# Antibody mutations at the C-terminal domain of VPS28

The binder, an antibody Fv, covered a surface of helices and adjoining loops on the C-terminal domain of Arabidopsis thaliana vacuolar protein sorting-associated protein 28 homolog 2 (VPS28). This surface mixed acidic side chains, nonpolar patches and exposed backbone.

Target sequence: SNSASIVAECVQNFITSMDSLKLNMVAVDQVYPLLSDLSASLNKLSILPPDFEGKTKMKEWLSRLSKMGAADELTEQQSRQLHFDLESSYNSFMAAL

Starting design: VH: QVQLVESGGGVVRPGRSLRLSCAASGFTFSKHGMNWVRQAPGKGLEWVAYILRKGGLQYYRDSVKGRFTISRDDSKNTLYLQMNSLRTEDTAVYYCARMNELRPTPGRYVSAIDVWGLGTTVTVSS VL: DIVMTQSPLSLSVTPGEPASISCRSSQSFLPSNRRTYLDWYLQKPGHSPQLLIYLVSNRFSGVPDRFSGSGSGTEYTLKISRVEAEDVGVYYCMQRYGRAYTFGQGTKLEIK

Backbone model:
């Protein structure tokens, strides 16, 4: 596959993740797979440095979520922070293209 | 239309292993978390394990941790349960069950088990 | 693990009459800002379980409106306003709080 299709996958994963939070999908079993898909797609894109903010932030969130039960929910504060981290990472992603 | 079909059950002695399979059809398997739930003869339902979509996290009831492994192969639309070190108390019908996202109110989605398979029987006896 | 205790364990009902099944948890599912993951299932004789009610009170698609759920804290109730012959089977509540999910022991509903 080419870089354009990988970029499209990343954008789709960013958008899906942010939209899902707006729909109040905040349980671990709803959020973890979205961030896992996003993290995986970012790792495929070779033009991003290994320490790209988005990769680091998503790994931290995945680690936090892995310690919670599947039906456990992000608090309002956690949900707002995740949304902020996704937006910030998306903006940085777009700037790095 | 949506269908879950378990297989791999049988009669084994304590200490042996079995691998259960659950073939899924009629829906996009990779978009759903999946459960194993068992029911001992004449008894109630007992949750066994849960795997998130794409296989990122797995959860187990305490009595099976370290002995059972839930896994999935999304390319084959198949859920698995590897059962090692089987005990007589593991005797049951094993169901696979789909976790689905439901919409109880506008703007809110939650998960629930909505579809169950037919079950496969595991008997552990000496 | 959270223990779910159902009452009664067996229920015999004349067709057309109401039925009520309670489910008590060994601990409250609250903190106040959490959704209560308490679901109800029916297992008809010879069949796999089927979802009736999710999140305490939401009827699953296709479930008749004679079924309703309610409750909070440690006490939850499934009500059938008028029992029909097709309602025969074993009813289970289930909680999905934390890392371990647990079912109640079941309530067998029969027709007199």

All structures were predicted, and every effect on binding was computed from the modelled interface rather than measured. Binder residues carry the prefix H: (heavy chain) or L: (light chain), target residues carry none, and numbering is sequential along each chain. Each variant was made from, and compared with, the best design so far, called the baseline.

## 1. CDR-H2 and CDR-H3

H:Y59I, H:M99Y, H:E101L and H:S111H made predicted binding far weaker. In the baseline, H:Y59 had hydrogen-bonded to the M68 backbone and rested against G69 and A70, while H:S111 had bonded to D29. Losing these interactions may have mattered, but the variant could not be placed reliably on the target.

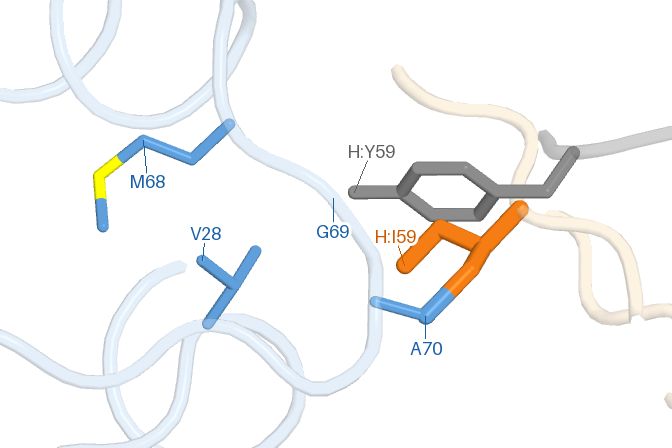
H:Y59I near target M68, G69 and A70, with the old side chain gray, the new one orange and target residues blue. Only one of the repeated predictions is pictured each time, with dashes for its possible hydrogen bonds; the text follows the consensus of the predictions, so the two can differ.

## 2. CDR-H2, CDR-H3 and CDR-L3

Predicted binding was weaker with H:G56Q, H:M99K, H:R108K and L:R99A. H:Q56 gained a hydrogen bond to S36 and H:K99 a salt bridge to D29. These gains apparently did not offset losses that included the hydrogen bonds from L:R99 to the S66 backbone and from the H:Y109 backbone to Q30.

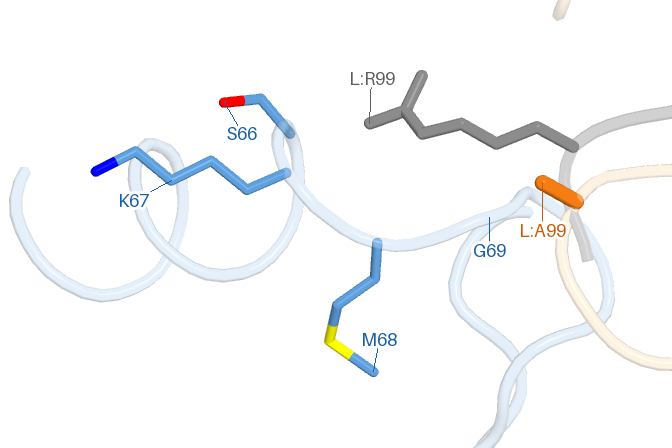
L:R99A near target S66, K67, M68 and G69.

## 3. CDR-H3

H:S111N alone left predicted binding about the same. Both this position and H:Y50 lost their hydrogen bonds to D29. New packing, of H:L102 against D29 and H:P104 against S20 and M25, may have compensated.

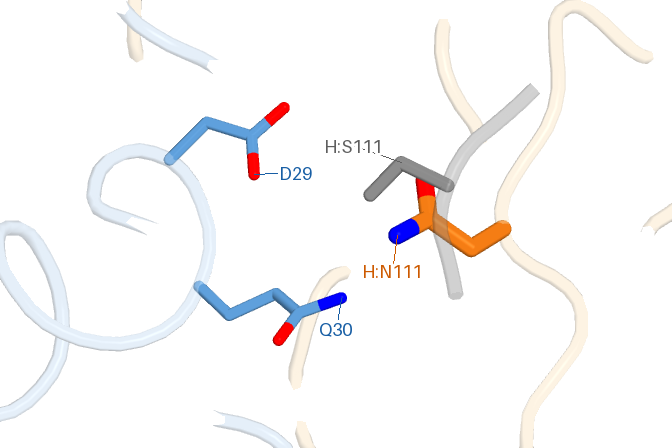
H:S111N near target D29 and Q30.

## 4. CDR-H2, CDR-H3 and CDR-L1

Together, H:L57M, H:R108K, H:Y109L and L:N33H had little effect on predicted binding. H:M57 still lay against Y32 and S66, and H:L109 kept the M25 contact and the backbone hydrogen bond to Q30. Both positions thus seemed to accept another hydrophobic side chain.

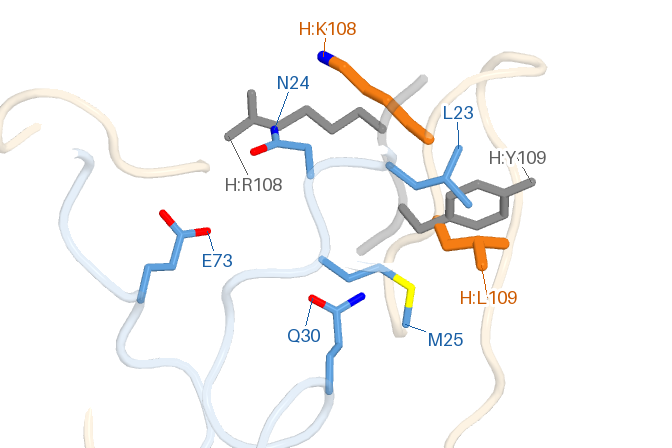
H:Y109L and H:R108K near target L23, N24, M25 and Q30.

## 5. CDR-H2

H:L57F weakened predicted binding. Phenylalanine met Y32 and S66 as leucine had, but H:Y109 lost its contact with M25. Since methionine had been tolerated, a rigid ring may have fitted less well than a flexible chain.

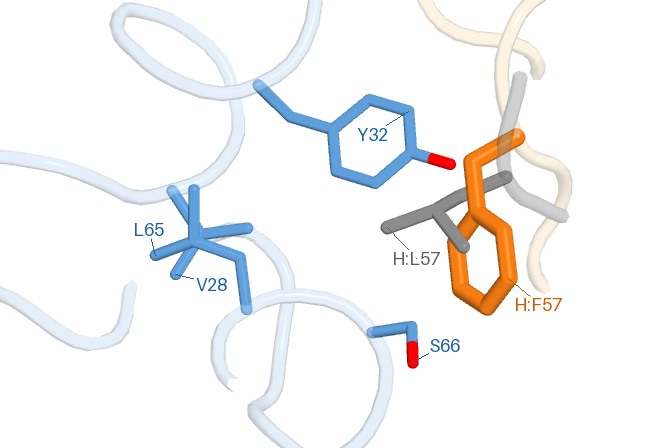
H:L57F near target V28, Y32, L65 and S66.

## 6. CDR-H2, CDR-H3 and CDR-L1

With H:Y59V, H:M99R, L:N33H and L:R34K, predicted binding was far weaker, and the modelled complex was unreliable. Only H:Y59 among the replaced residues had made substantial contact. Its loss was a plausible cause, although burying a charge at H:R99 could also have contributed.

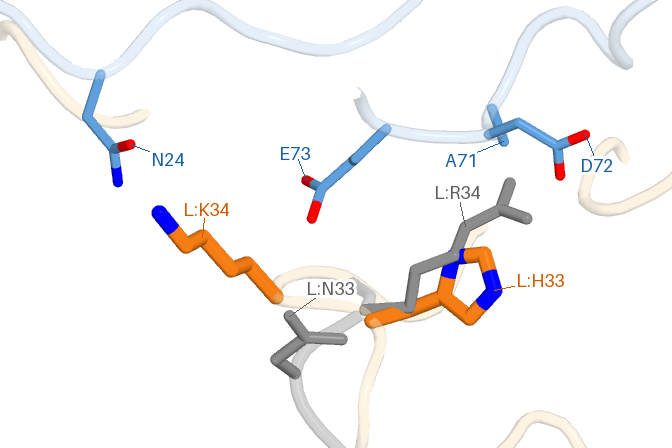
L:R34K and L:N33H near target N24 and E73, with the old binder laid onto the new pose.

## 7. CDR-H2, CDR-H3 and CDR-L3

H:K54R, H:Y59V, H:V110Y and L:R96M gave far weaker predicted binding, with no dependable binding geometry. Arginine could in principle have preserved the salt bridge from H:K54 to D37, whereas valine lacked the ring and hydroxyl of H:Y59. Suspicion again fell on the loss of that tyrosine.

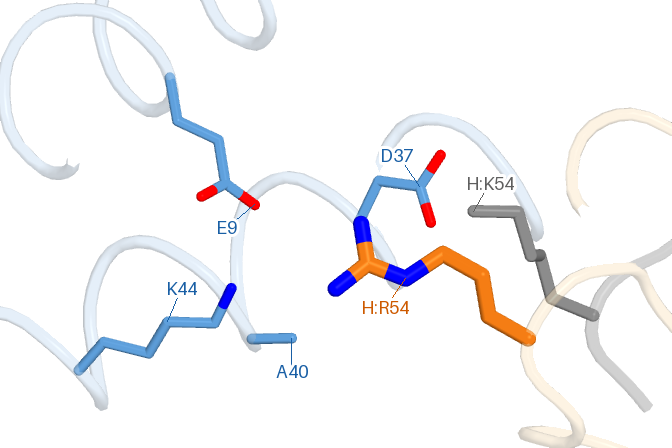
H:K54R near target E9, D37, A40 and K44.

## 8. CDR-H2, CDR-L2 and CDR-L3

Predicted binding was probably weaker after H:R53K, H:K54H, L:V56L and L:A100Q. H:K53 stayed against P33, while H:H54 exchanged the D37 salt bridge for a hydrogen bond. Neither light-chain position engaged the target, and the contacts identified no clear cause.

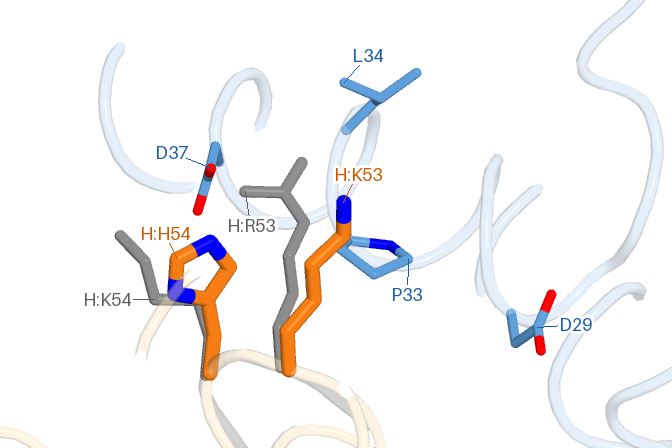
H:R53K and H:K54H near target P33 and D37.

## 9. CDR-H2, CDR-H3 and CDR-L1

H:R53Q, H:K54S, H:S111N and L:N33R made predicted binding slightly stronger, and all four entered the baseline. H:Q53 and H:S54 both lay against P33, and the serine hydrogen-bonded to D37, suggesting that a salt bridge there was dispensable. H:N111 this time kept the bond to D29 and also contacted Q30, while the longer L:R33 reached the A71 backbone. No single mutation could be credited.

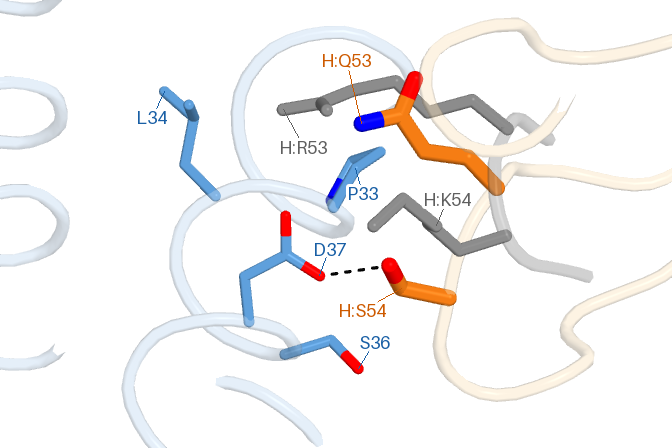
H:R53Q and H:K54S near target P33, S36 and D37.

## 10. CDR-H2 and CDR-L1

Predicted binding became far weaker with H:Y50H, H:L52Y, H:S54W and L:R35T, and the binder's placement was uncertain. H:Y50 had bonded to D29, H:L52 had nestled among D29, Y32 and P33, and L:R35 had linked N24 and E73. The larger residues H:Y52 and H:W54 may have crowded the target helix.

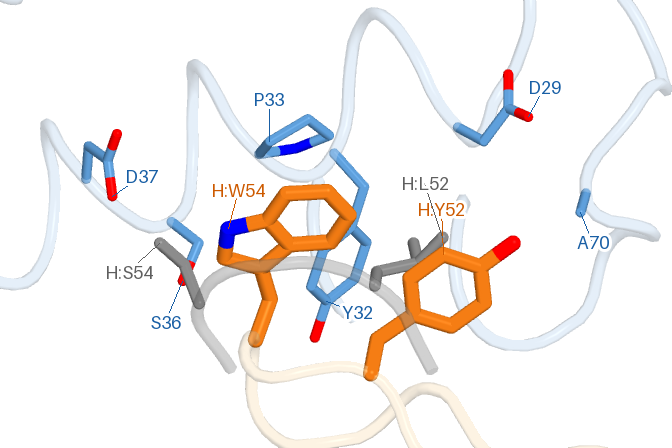
H:S54W and H:L52Y near target D29, Y32, P33 and D37.

## 11. CDR-H2

H:G55T alone gave weaker predicted binding. Threonine, like glycine, only grazed Y32 and S36, but the H:Y109 hydrogen bond to Q30 and the L:R96 salt bridge to D29 disappeared. Glycine may have allowed a turn that a branched residue strained.

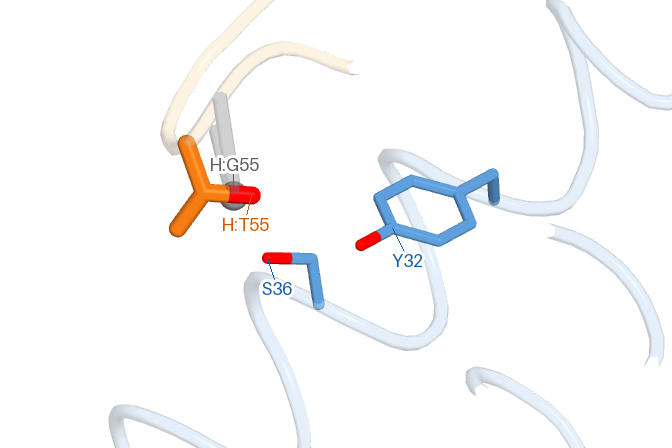
H:G55T near target Y32 and S36.

## 12. CDR-H2, CDR-H3, CDR-L1 and CDR-L3

H:Y50K, H:L102H, L:R33N and L:R99W left predicted binding essentially unchanged. H:K50 engaged D29 through a salt bridge, and L:W99 spread across K67, M68 and G69. Losses elsewhere, including the H:Y59 bond to M68 and the L:R96 bridge to D29, may have cancelled these gains.

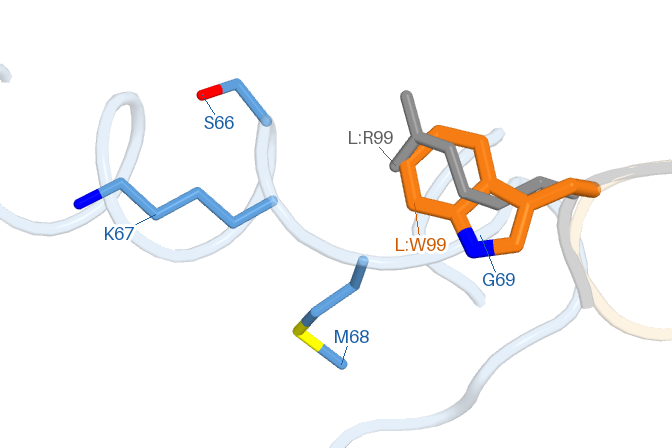
L:R99W near target K67, M68 and G69.

## 13. CDR-L1

Predicted binding was weaker with L:P31T. Neither residue made lasting contact with the target, yet bonds from H:S54 to D37, H:Y109 to Q30 and L:R96 to D29 were lost. The effect was presumably indirect, perhaps through loop shape.

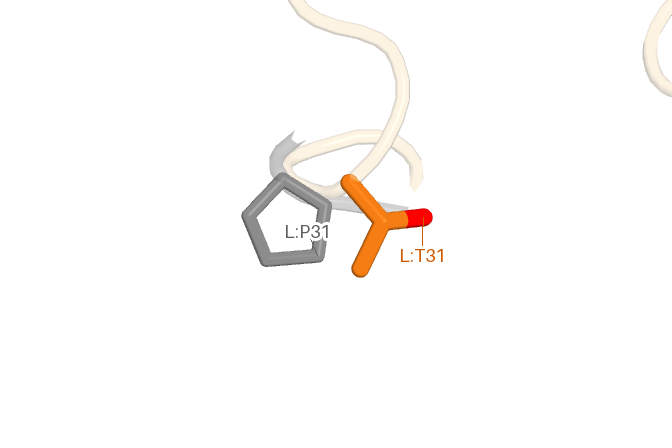
L:P31T, with no target residue close enough to be drawn.

## 14. CDR-H2 and CDR-H3

H:Q53P, H:S54G, H:G55T and H:P104A produced no appreciable change in predicted binding. H:G54 gave up P33 and D37, and H:A104 gave up T16, S20 and L23, but H:R103 formed a possibly compensating salt bridge to D37. The new glycine may also have eased any strain from the neighboring H:T55.

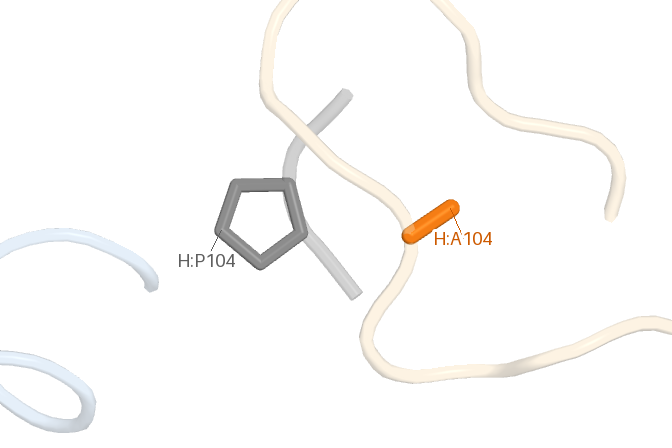
H:P104A, with the old binder laid onto the new pose and no target residue close enough to be drawn.

## 15. CDR-H1, CDR-H2 and CDR-L1

After H:K31R, H:Y50R, H:Y59T and L:R35S, predicted binding was far weaker. The binder shifted: H:R50 did not engage D29 despite its positive charge, H:T59 lost the stretch from M68 to A70, and L:S35 lost N24. Several anchors thus seemed to fail together.

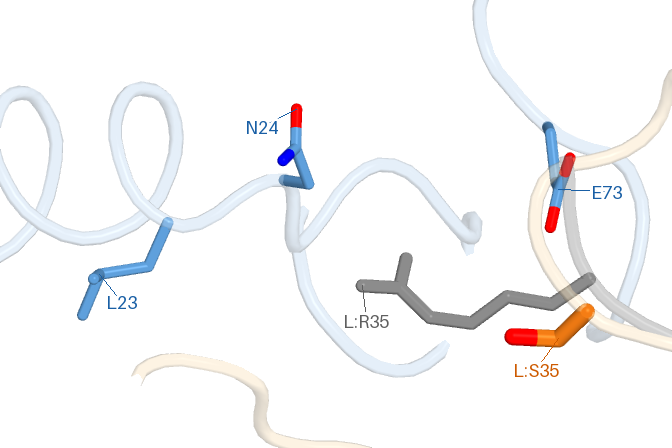
L:R35S near target L23, N24 and E73.

## 16. CDR-H3

H:E101I strengthened predicted binding and was carried forward. Glutamate had made no stable contact, whereas isoleucine lightly touched M25. H:Y109 gained packing against L23 and regained its backbone bond to Q30, although H:P104 left T16 and S20. Removing a negative charge near an acidic surface, and offering methionine a nonpolar neighbor, plausibly explained the gain.

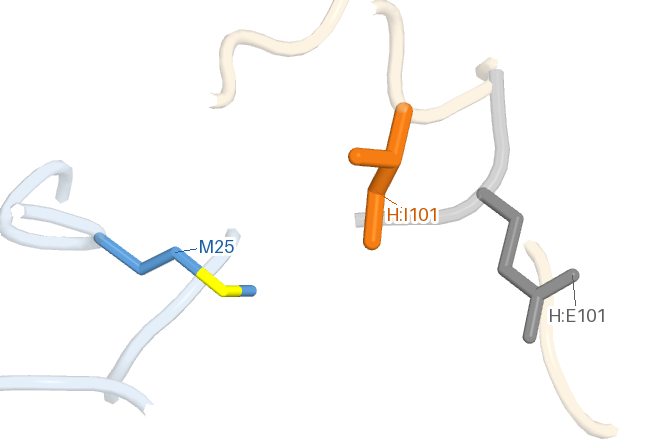
H:E101I near target M25, with the old binder laid onto the new pose.

## 17. CDR-H2 and CDR-H3

H:L52W, H:Y59L, H:G107M and H:N111H led to far weaker predicted binding in a different orientation. H:W52 contacted V28, Y32, S66 and A70 but no longer D29 or P33, and H:L59 lost its hold on the target. New contacts from H:M107 to D19, M25 and Q30 apparently could not compensate.

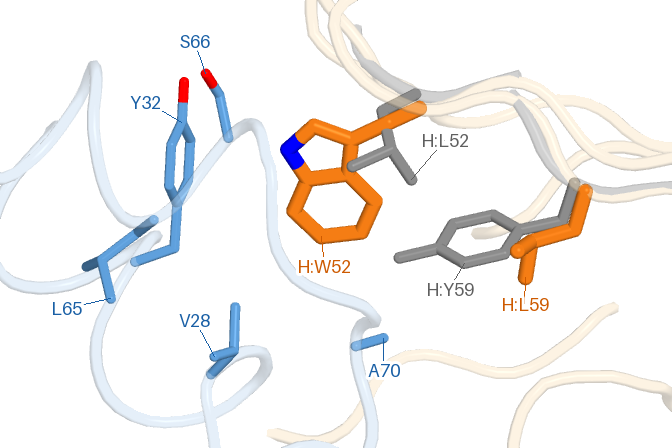
H:L52W and H:Y59L near target V28, Y32, S66 and A70, with the old binder laid onto the new pose.

## 18. CDR-H3, CDR-L1 and CDR-L2

Predicted binding was slightly stronger with H:R108S, L:P31T, L:R34G and L:V56L, which all joined the baseline. L:T31 hydrogen-bonded to E73, L:S32 bonded to the E73 backbone, and L:R33 settled against V26 and E73. The other mutated residues made no lasting contact. Because L:P31T alone had been unfavorable in an earlier baseline, its role seemed to depend on context, possibly on flexibility from L:G34.

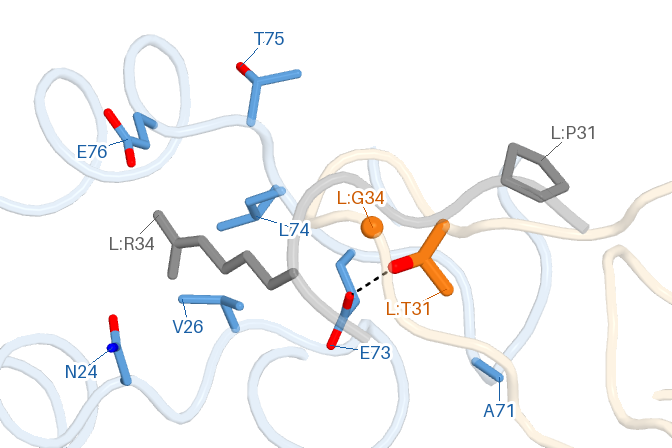
L:R34G and L:P31T near target N24, V26 and E73.

## 19. CDR-H2, CDR-H3 and CDR-L1

H:S54Y, H:M99N, L:S32F and L:R35Y made predicted binding far weaker. H:Y54 bonded to D37, but E73 lost both its salt bridge with L:R35 and its backbone hydrogen bond with L:S32. H:Y50 also lost its bond to D29. Aromatic residues appeared to be poor substitutes for the polar partners of E73.

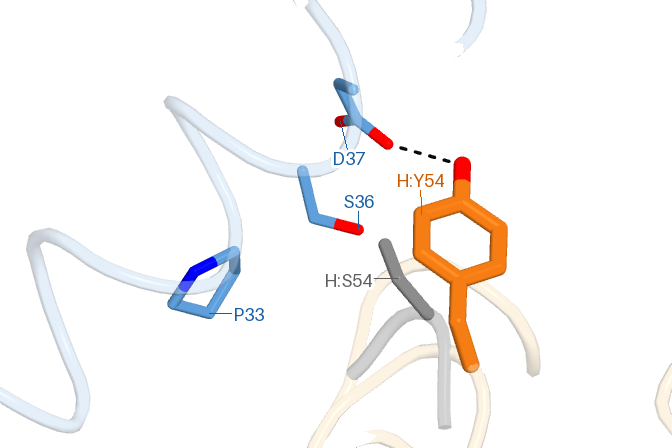
H:S54Y near target P33, S36 and D37.

## Final design

Variant 18 was the best design, with a confidently modelled interface and far stronger predicted binding than the start. It carried H:R53Q, H:K54S, H:E101I, H:R108S, H:S111N, L:P31T, L:N33R, L:R34G and L:V56L.

Final sequence: VH: QVQLVESGGGVVRPGRSLRLSCAASGFTFSKHGMNWVRQAPGKGLEWVAYILQSGGLQYYRDSVKGRFTISRDDSKNTLYLQMNSLRTEDTAVYYCARMNILRPTPGSYVNAIDVWGLGTTVTVSS VL: DIVMTQSPLSLSVTPGEPASISCRSSQSFLTSRGRTYLDWYLQKPGHSPQLLIYLLSNRFSGVPDRFSGSGSGTEYTLKISRVEAEDVGVYYCMQRYGRAYTFGQGTKLEIK

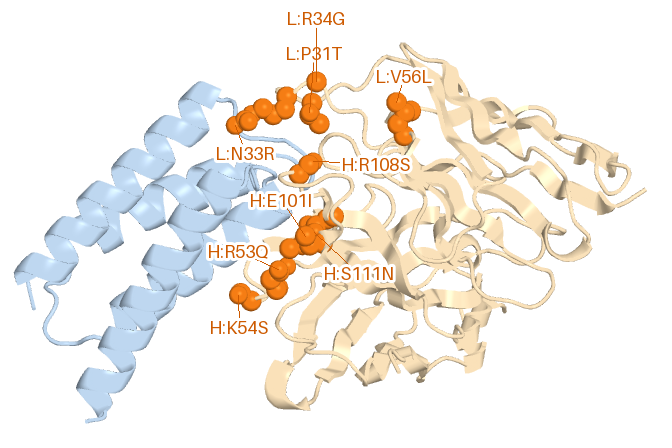
The final complex, with the target pale blue, the binder pale orange and side chains that differ from the start as orange spheres.

## What the target wanted from a binder

Along the helix bearing D29, the predictions favored hydrogen-bond donors for that aspartate (H:Y50 and H:N111) and nonaromatic hydrophobic residues against Y32 (H:L52 and H:L57). Beside M25 they favored nonpolar packing from H:I101 and H:Y109, and H:E101I was the only gain traced to a single mutation.

Across the loop from M68 to T75, they favored H:Y59, whose ring covered G69 and A70 while it hydrogen-bonded to exposed backbone. Around E73 they favored donors and positive charge, supplied by L:T31, L:S32, L:R33, L:R35 and L:Y37.

The predictions argued against glutamate at H:101, phenylalanine at H:57 and an unaccompanied threonine at H:55. Every variant that replaced H:Y59 or L:R35, or made H:L52 aromatic, had far weaker predicted binding. Those mutations always came with others, but the predictions favored leaving all three residues in place.